# Side-chain swaps in a minibinder against a VOC domain-containing protein

The target is a VOC domain-containing protein from Bacilli.

Target sequence: MLHHVEIYVSDLETSRAFYDFLLTKLGYSLYQEWDKGLSYKKAEQYLVFVQTPEDFLEAGYHRCRTGLNHLAFHAGTPDEIDQWRKEFLSRRVKLLYDDRYPHAGGPDHYALYLEDPDGIKIELVGEGV

Starting minibinder sequence: QSPEYSADMREFLKTPKGQRYMARLERIANQGFGNTEEAFKRQLASMMRAFADWRKEKRAAQQ

Co-folded model of the target and the binder:
Amino acid sequence: MLHHVEIYVSDLETSRAFYDFLLTKLGYSLYQEWDKGLSYKKAEQYLVFVQTPEDFLEAGYHRCRTGLNHLAFHAGTPDEIDQWRKEFLSRRVKLLYDDRYPHAGGPDHYALYLEDPDGIKIELVGEGV
Amino acid sequence: QSPEYSADMREFLKTPKGQRYMARLERIANQGFGNTEEAFKRQLASMMRAFADWRKEKRAAQQ
């Protein structure tokens, strides 16, 4: 079980807006906040987002380079995943594999795939009824 | 800005570094979260600082 994960982001205020929307609806709460970062916690696990220092911005992020490809979250029932999809479409968030929604990850996997502000793939997994 | 400055900017934007900044700016412009105008201004300022540094290196190499 992970204790926490820390992710550097290109523009903290943009990522704050995205993850505050996403994570609070998934049952996370704001945990820590300081000049260069913040975190969200659910149960005993938390996610930390930190402003990438100026000197490291030039490299950028790409999910196919060595490192983090995606984050996956338990995101409720399939009906709730459908509602997530509607909300992100209304906000013009880039969805991934939407031509195969909701089974892009396989016939027994109900999920929505999208990009965060840096292009990190976010997977919202639907479970149960 | 001078013709030389504009030519240098076009050259910088073709480098891998310049392309990564342009991709980030485009992503910010297309997202629906937060204050996209302010985020775009912050990242544009970062790119312009990287361009200035790149240009100083280019001029030093020509001496």
């Amino acid at each position: 079980m992970l204790h926490h994960v820390e992710i550097y982001v290109s523009d903290l205020e943009t990522s704050r807006a995205f993850y505050d929307f996403l994570l609070t609806k998934l049952g996370y709460s704001l945990y820590q906040e300081w000049d260069k970062g913040l975190s969200y916690k659910k149960a005993e696990q938390y996610l930390v987002f930190v402003q990438t220092p100026e000197d490291f911005l030039e490299a950028g992020y790409h999910r196919c380079r060595t490192g983090l490809n995606h984050l996956a979250f338990h995101a409720g029932t399939p009906d709730e995943i459908d509602q997530w999809r509607k909300e992100f479409l209304s906000r013009r968030v880039k969805l991934l594999y939407d031509d195969r929604y909701p089974h892009a990850g396989g016939p027994d996997h109900y999920a929505l795939y999208l990009e965060d502000p840096d292009g990190i793939k976010i997977e919202l997994v639907g479970e149960g009824v | 800005q001078s013709p030389e400055y504009s030519a240098d900017m076009r050259e910088f934007l073709k480098t891998p570094k310049g392309q990564r900044y342009m991709a980030r700016l485009e992503r910010i412009a297309n997202q629906g979260f937060g204050n996209t105008e302010e985020a775009f201004k912050r990242q544009l300022a970062s790119m312009m600082r990287a361009f200035a540094d790149w240009r100083k290196e280019k001029r030093a190499a020509q001496q």

All structures here are computer models, and every effect on binding is predicted from them rather than measured.

## The second helix and its neighbours

Step 1 makes the swap Y21N in the starting design, and the variant is predicted to bind worse. Tyr21, in the binder's second helix, lies against Glu58 in a target loop. An aromatic ring gives the carbon atoms of a glutamate a broad surface to rest on, which the small, polar asparagine probably cannot supply. The variant has no reliable placement on the target, so this reading rests on the old contact alone. The starting design remains the running best.

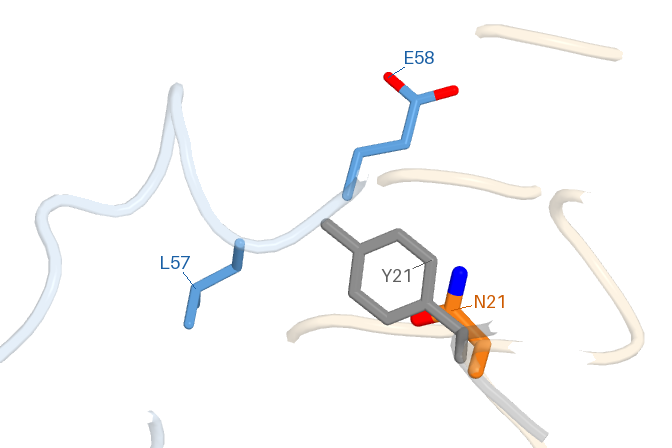
The Y21N swap, with the old side chain in gray, the new one in orange, and target residues Leu57 and Glu58 in blue. Here and below, any dashes link polar atoms that lie close in one sampled model; the description keeps to bonds found in a majority of the models.

Step 2, R24I/A50D, is predicted to destabilize the complex severely. The binder's Arg24, also in the second helix, rests against target Ser10 and hydrogen-bonds to the backbone of target Leu57, a bond that an isoleucine side chain cannot make. Ala50, in the binder's third helix, only grazes target Glu58, so an aspartate there could bring like charges together. Either swap might cause the loss, and neither is kept.

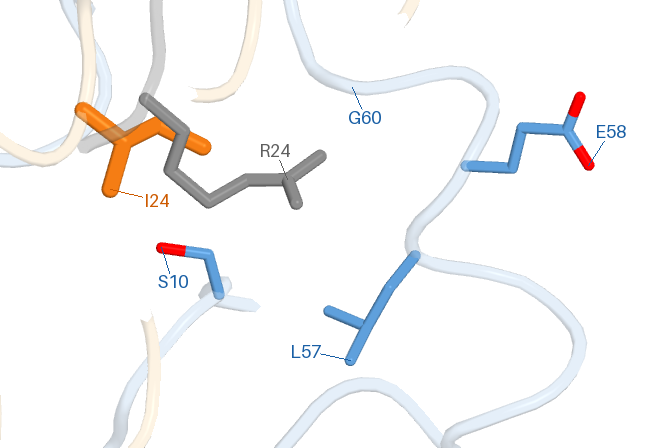
The R24I swap with target residues Ser10, Leu57, Glu58 and Gly60.

In step 3, Q31R/F33Y comes out far behind in the prediction. Both positions lie in the loop between the binder's second and third helices. Gln31 contacts target Pro117, while Phe33 sits in a largely hydrophobic patch formed by the target's Ala17, Phe18, Phe21, Phe88, Arg91 and Val93. Tyrosine adds a hydroxyl that may be costly to bury there, and arginine adds bulk and charge close by. Their effects cannot be separated, and the pair is dropped.

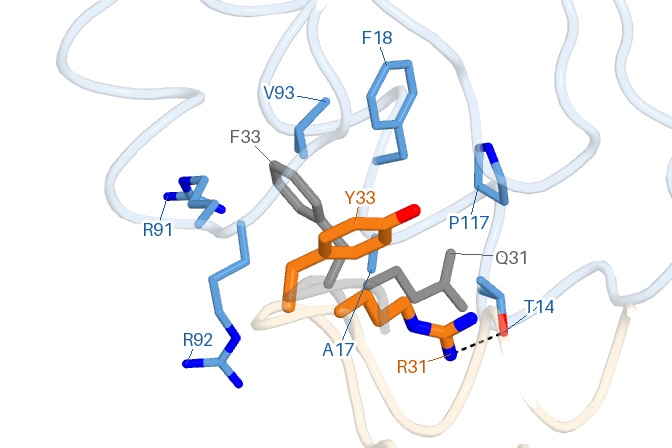
The Q31R/F33Y swaps with target residues including Ala17, Phe18, Arg91, Val93 and Pro117.

Step 4 tries R49V, and predicted affinity is lower. From the binder's third helix, Arg49 forms a salt bridge with target Glu54. Valine has neither the charge nor the reach for that pairing, and its branching next to the backbone makes it a poorer helix former. The missing bridge is the simplest explanation, and Arg49 stays.

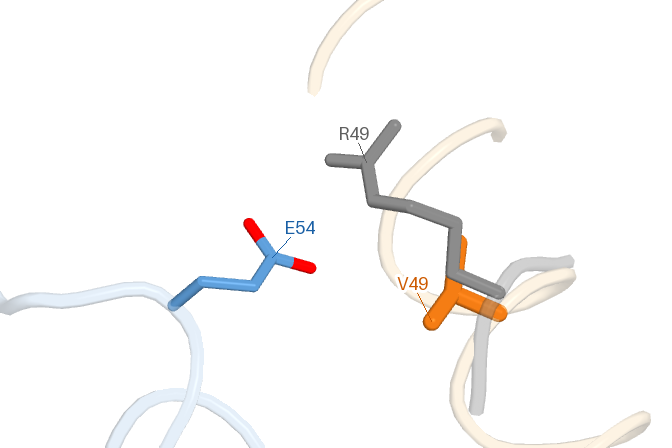
The R49V swap beside target Glu54.

Step 5, R27T, is predicted to impair binding greatly. Arg27 extends from the binder's second helix to form a salt bridge with target Glu115 and to lie along target Asp118 and Gly119. A long, positive side chain complements this acidic stretch, whereas threonine is neutral and probably too short to reach it. The running best is unchanged.

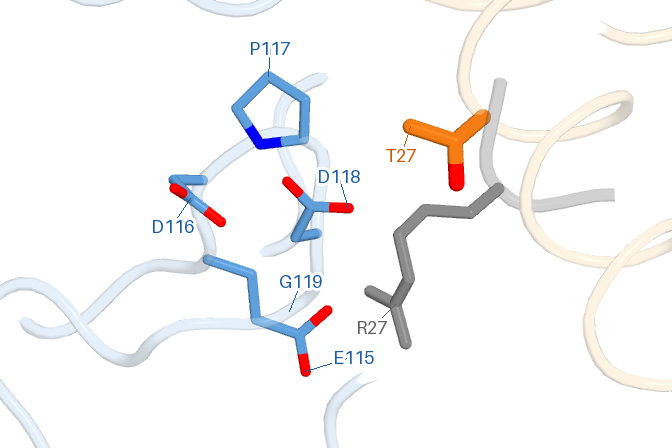
The R27T swap and the target segment from Glu115 to Gly119.

With K17N/Y21N in step 6, the design is predicted to bind far worse than the running best. The binder's Lys17 sits one helical turn from Tyr21, and both touch target Glu58, with the lysine also forming a salt bridge to it. Y21N alone carries a smaller penalty, which suggests that the lysine makes its own contribution. Glu58 appears to be held through both charge and packing, and both binder residues are retained.

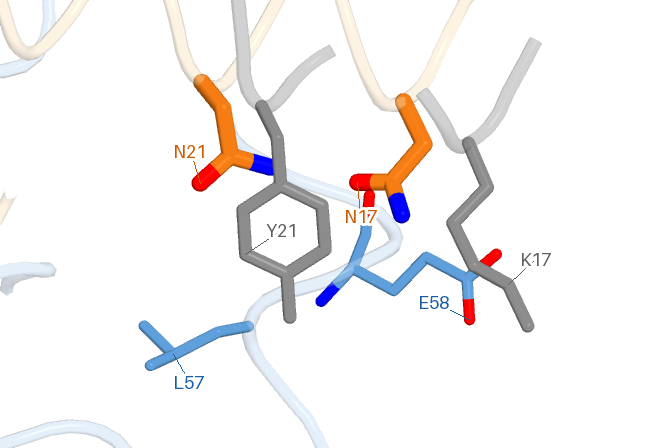
The K17N/Y21N swaps next to target Leu57 and Glu58.

Step 7 tests R24V alone, and predicted affinity is much lower. Valine's side chain cannot donate the hydrogen bond that arginine makes to the backbone of target Leu57, and it is unlikely to reach target Ser10. With no second swap involved, the loss can be assigned to binder position 24, where arginine stays.

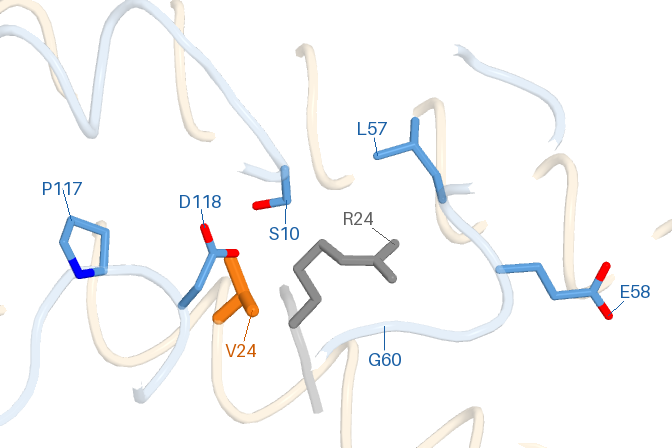
The R24V swap among target residues including Ser10, Leu57, Gly60 and Asp118.

In step 8, R27S is predicted to destabilize the complex greatly and is set aside. Serine lacks threonine's branching yet fares similarly, so branching alone is an unlikely explanation at this position. Both residues give up the length and charge with which arginine meets the target's Glu115 and Asp118, and that shared loss is the more plausible cause.

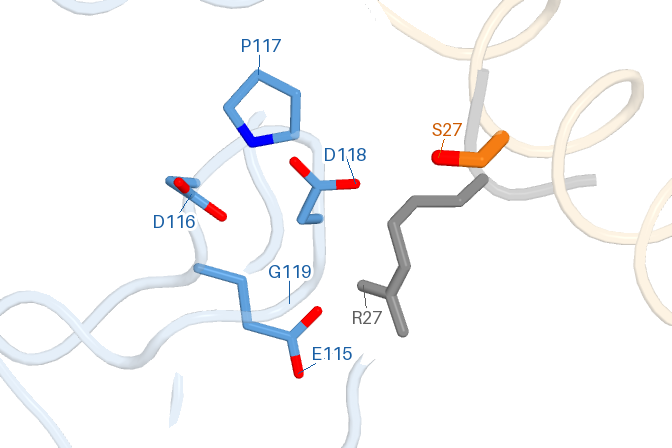
The R27S swap facing target Glu115, Asp116, Pro117, Asp118 and Gly119.

Step 9, R24M/A39S, comes out far behind in the prediction. Methionine is long, flexible and comfortable in a helix, but it cannot replace arginine's hydrogen bond to target Leu57. Ala39, in the binder's third helix, makes only glancing contact with target Asp11 and Thr14, though a cost from serine cannot be excluded. All the variants at position 24 fit the inference that arginine's charged, hydrogen-bonding tip matters. Neither swap is carried forward.

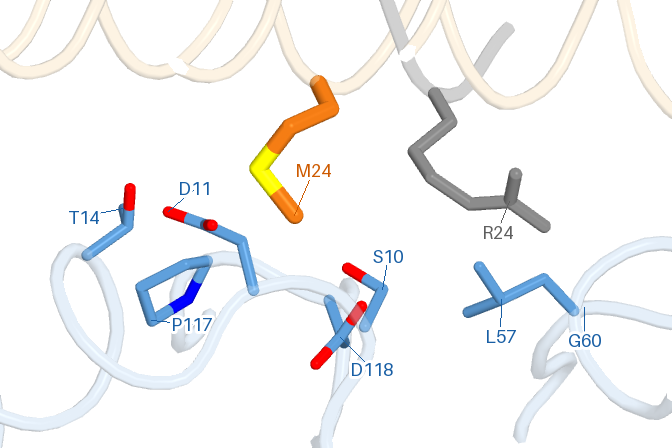
The R24M swap with target residues including Ser10, Asp11, Thr14 and Leu57.

Step 10 combines R27Q/Q31R and is predicted to impair binding severely. Glutamine is longer than serine or threonine, but it still cannot form a salt bridge with target Glu115. The new arginine in the binder's loop, replacing the glutamine that touches target Pro117, does not rescue the design. Whether it does harm of its own is unresolved, and the starting design is still the running best.

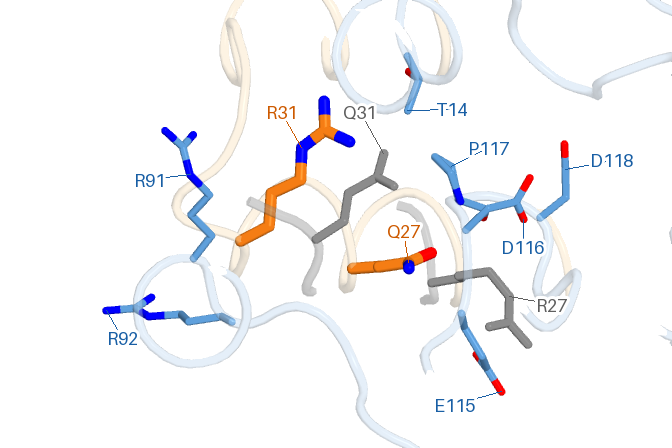
The R27Q/Q31R swaps with target residues including Arg91, Arg92, Glu115, Pro117 and Asp118.

## Around target Glu58

Step 11 introduces D53R, which is predicted to improve binding. Asp53, in the binder's third helix, has no persistent contact with the target, whereas Arg53 reaches target Glu58 and forms a salt bridge. The swap both removes a negative charge near an acidic surface and supplies a positive one, and either change may help. The D53R design becomes the running best.

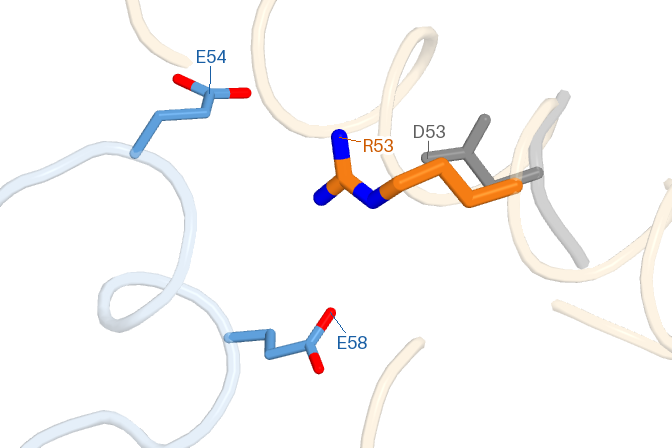
The D53R swap with target Glu54 and Glu58.

Step 12 adds Y21K to that design, and predicted affinity is far lower. A lysine near target Glu58 might seem a natural partner, but it replaces the ring that rests against that glutamate, and the modelling finds no dependable bound arrangement. Taken with Y21N, this suggests that binder position 21 needs a broad packing surface more than a complementary charge. The swap is dropped.

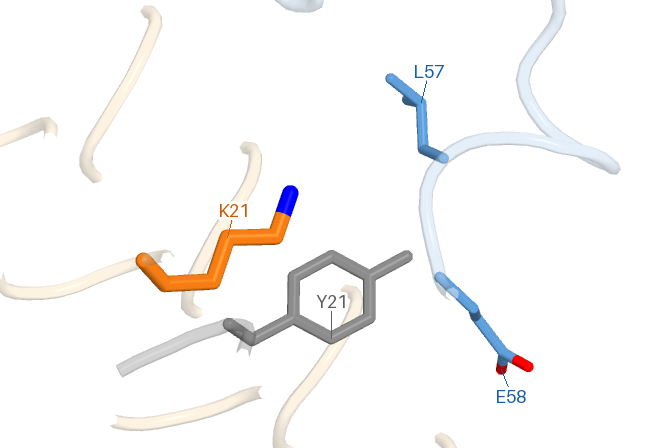
The Y21K swap beside target Leu57 and Glu58.

## The binder's loop and the adjoining helix

In step 13, Q31E/R42H is predicted to bind much worse. In the running best, Gln31 only brushes the target's Thr14, Arg91 and Arg92. Arg42, in the binder's third helix, forms a salt bridge with target Asp11 and leans on target Glu13. Histidine is shorter and mostly uncharged at neutral pH, so losing that bridge is a plausible cause, although the new glutamate may share the blame. Both swaps are discarded.

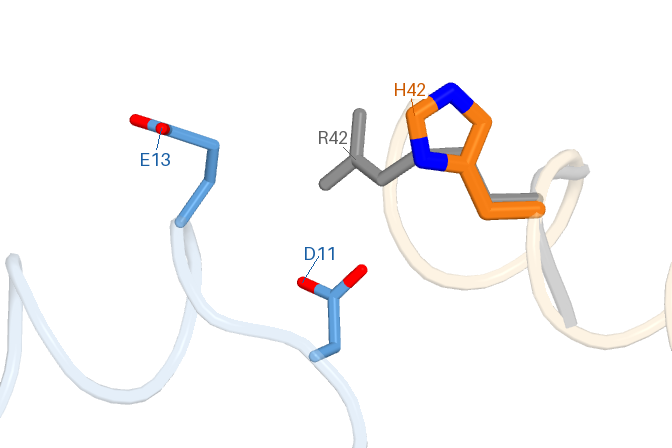
The R42H swap, with the variant laid onto the earlier design's pose, near target Asp11 and Glu13.

Step 14, Q31S, is predicted to stabilize the complex. Like the glutamine before it, serine makes only faint contact, in its case with target Thr14 and Val93, so its own contacts do not explain the gain. New packing appears nearby, where binder Arg27 meets target Gly119 and binder Ile28 meets target Thr14. A smaller loop residue may let the end of the second helix settle closer. The running best now carries Q31S/D53R.

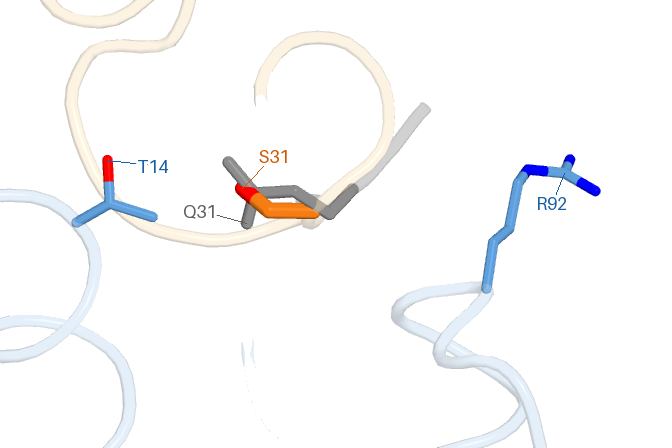
The Q31S swap with target Thr14 and Arg92.

With F33I in step 15, the design falls far behind in the prediction. The binder's Phe33 nestles among target Ala17, Phe18, Phe21, Arg91 and Val93. Isoleucine is also hydrophobic, but it is shorter, branched and has no flat ring to offer the target's phenylalanines. The patch seems to select for size and shape as well as hydrophobicity, and Phe33 stays.

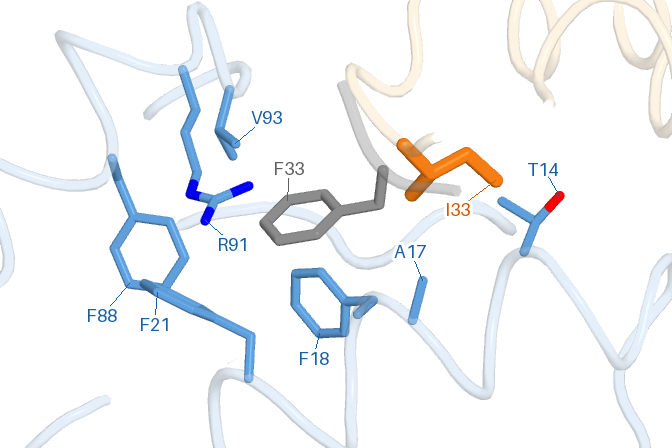
The F33I swap, with the variant laid onto the earlier design's pose, among target residues including Ala17, Phe18, Phe21, Phe88 and Val93.

## The helix faces near target Leu57 and Thr14

Step 16, Y21W/S46Y, comes out ahead in the prediction. The binder's Trp21 keeps the tyrosine's contact with target Glu58 and extends to target Leu57. In the binder's third helix, Tyr46 trades serine's hydrogen bond to target Glu54 for packing against Glu54 and Leu57. The larger rings plausibly help by covering the leucine, but neither swap can be credited alone.

Other contacts shift as well. Binder Gly32 gains a backbone hydrogen bond to target Arg91, and binder Arg49 now lies against target Glu54. Meanwhile, the binder's Arg20 and Arg27 lose their packing with target Ala59 and Gly119, respectively. Both swaps join the running best.

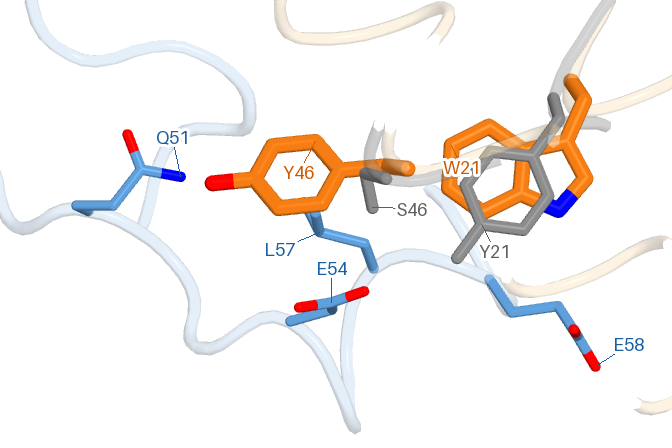
The Y21W/S46Y swaps with target Gln51, Glu54, Leu57 and Glu58.

Step 17, I28L, leaves predicted affinity essentially unchanged. Ile28, in the binder's second helix, rests on target Thr14, and leucine keeps that contact while also reaching target Asp11. The two side chains are alike in size and hydrophobicity, and the added contact brings no evident benefit. The running best keeps Ile28.

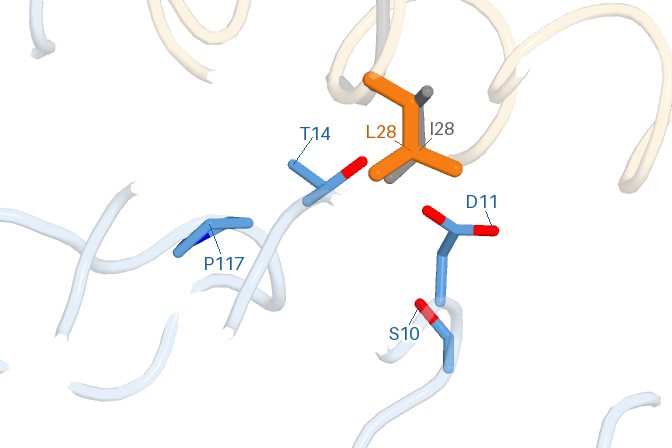
The I28L swap with target Ser10, Asp11, Thr14 and Pro117.

## The interface as a whole

The best design of the series carries Y21W/Q31S/S46Y/D53R. It is predicted to bind far better than the starting design, and its interface is modelled with confidence.

Final sequence: QSPEYSADMREFLKTPKGQRWMARLERIANSGFGNTEEAFKRQLAYMMRAFARWRKEKRAAQQ

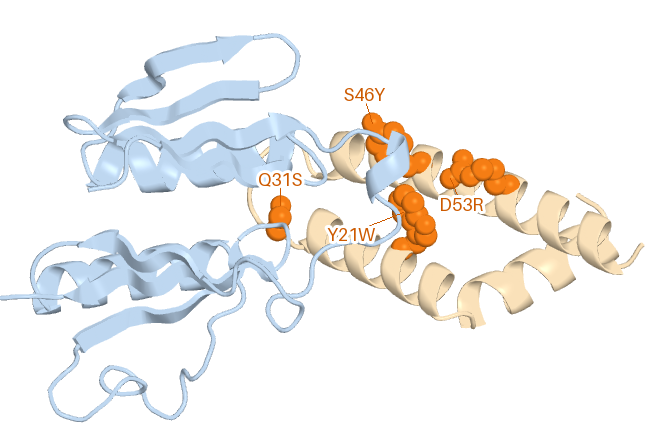
The final complex, with the target in pale blue, the binder in pale orange, and the side chains that differ from the start as orange spheres.

The predictions favor aromatic packing at two sites on this target. The binder's Phe33 occupies the hydrophobic patch around target Phe18, Phe21 and Val93. Large rings at binder positions 21 and 46, favored as a pair, cover target Glu54, Leu57 and Glu58.

They also favor long, positive side chains facing the target's acidic surface and exposed backbone. The clearest cases are binder Arg24, which bonds to the backbone of target Leu57, and binder Arg27, which lies against target Asp118. The binder's Lys17, Arg42 and Arg49 pair with target Glu58, Asp11 and Glu54, respectively, and arginine is preferred to aspartate at binder position 53. The earlier salt bridges of Arg27 and Arg53 are not among the final model's contacts, so general charge complementarity may matter more than those exact pairings. Binder Arg20 and Gln43 add hydrogen bonds to the target's backbone, though no swap tests them.

Elsewhere on the binder, the predictions favor a small serine at position 31 and accept either isoleucine or leucine at 28. They argue against replacing the contacting arginines with shorter or neutral residues, putting asparagine or lysine in place of the ring at 21, and exchanging the ring at 33 for a branched aliphatic side chain.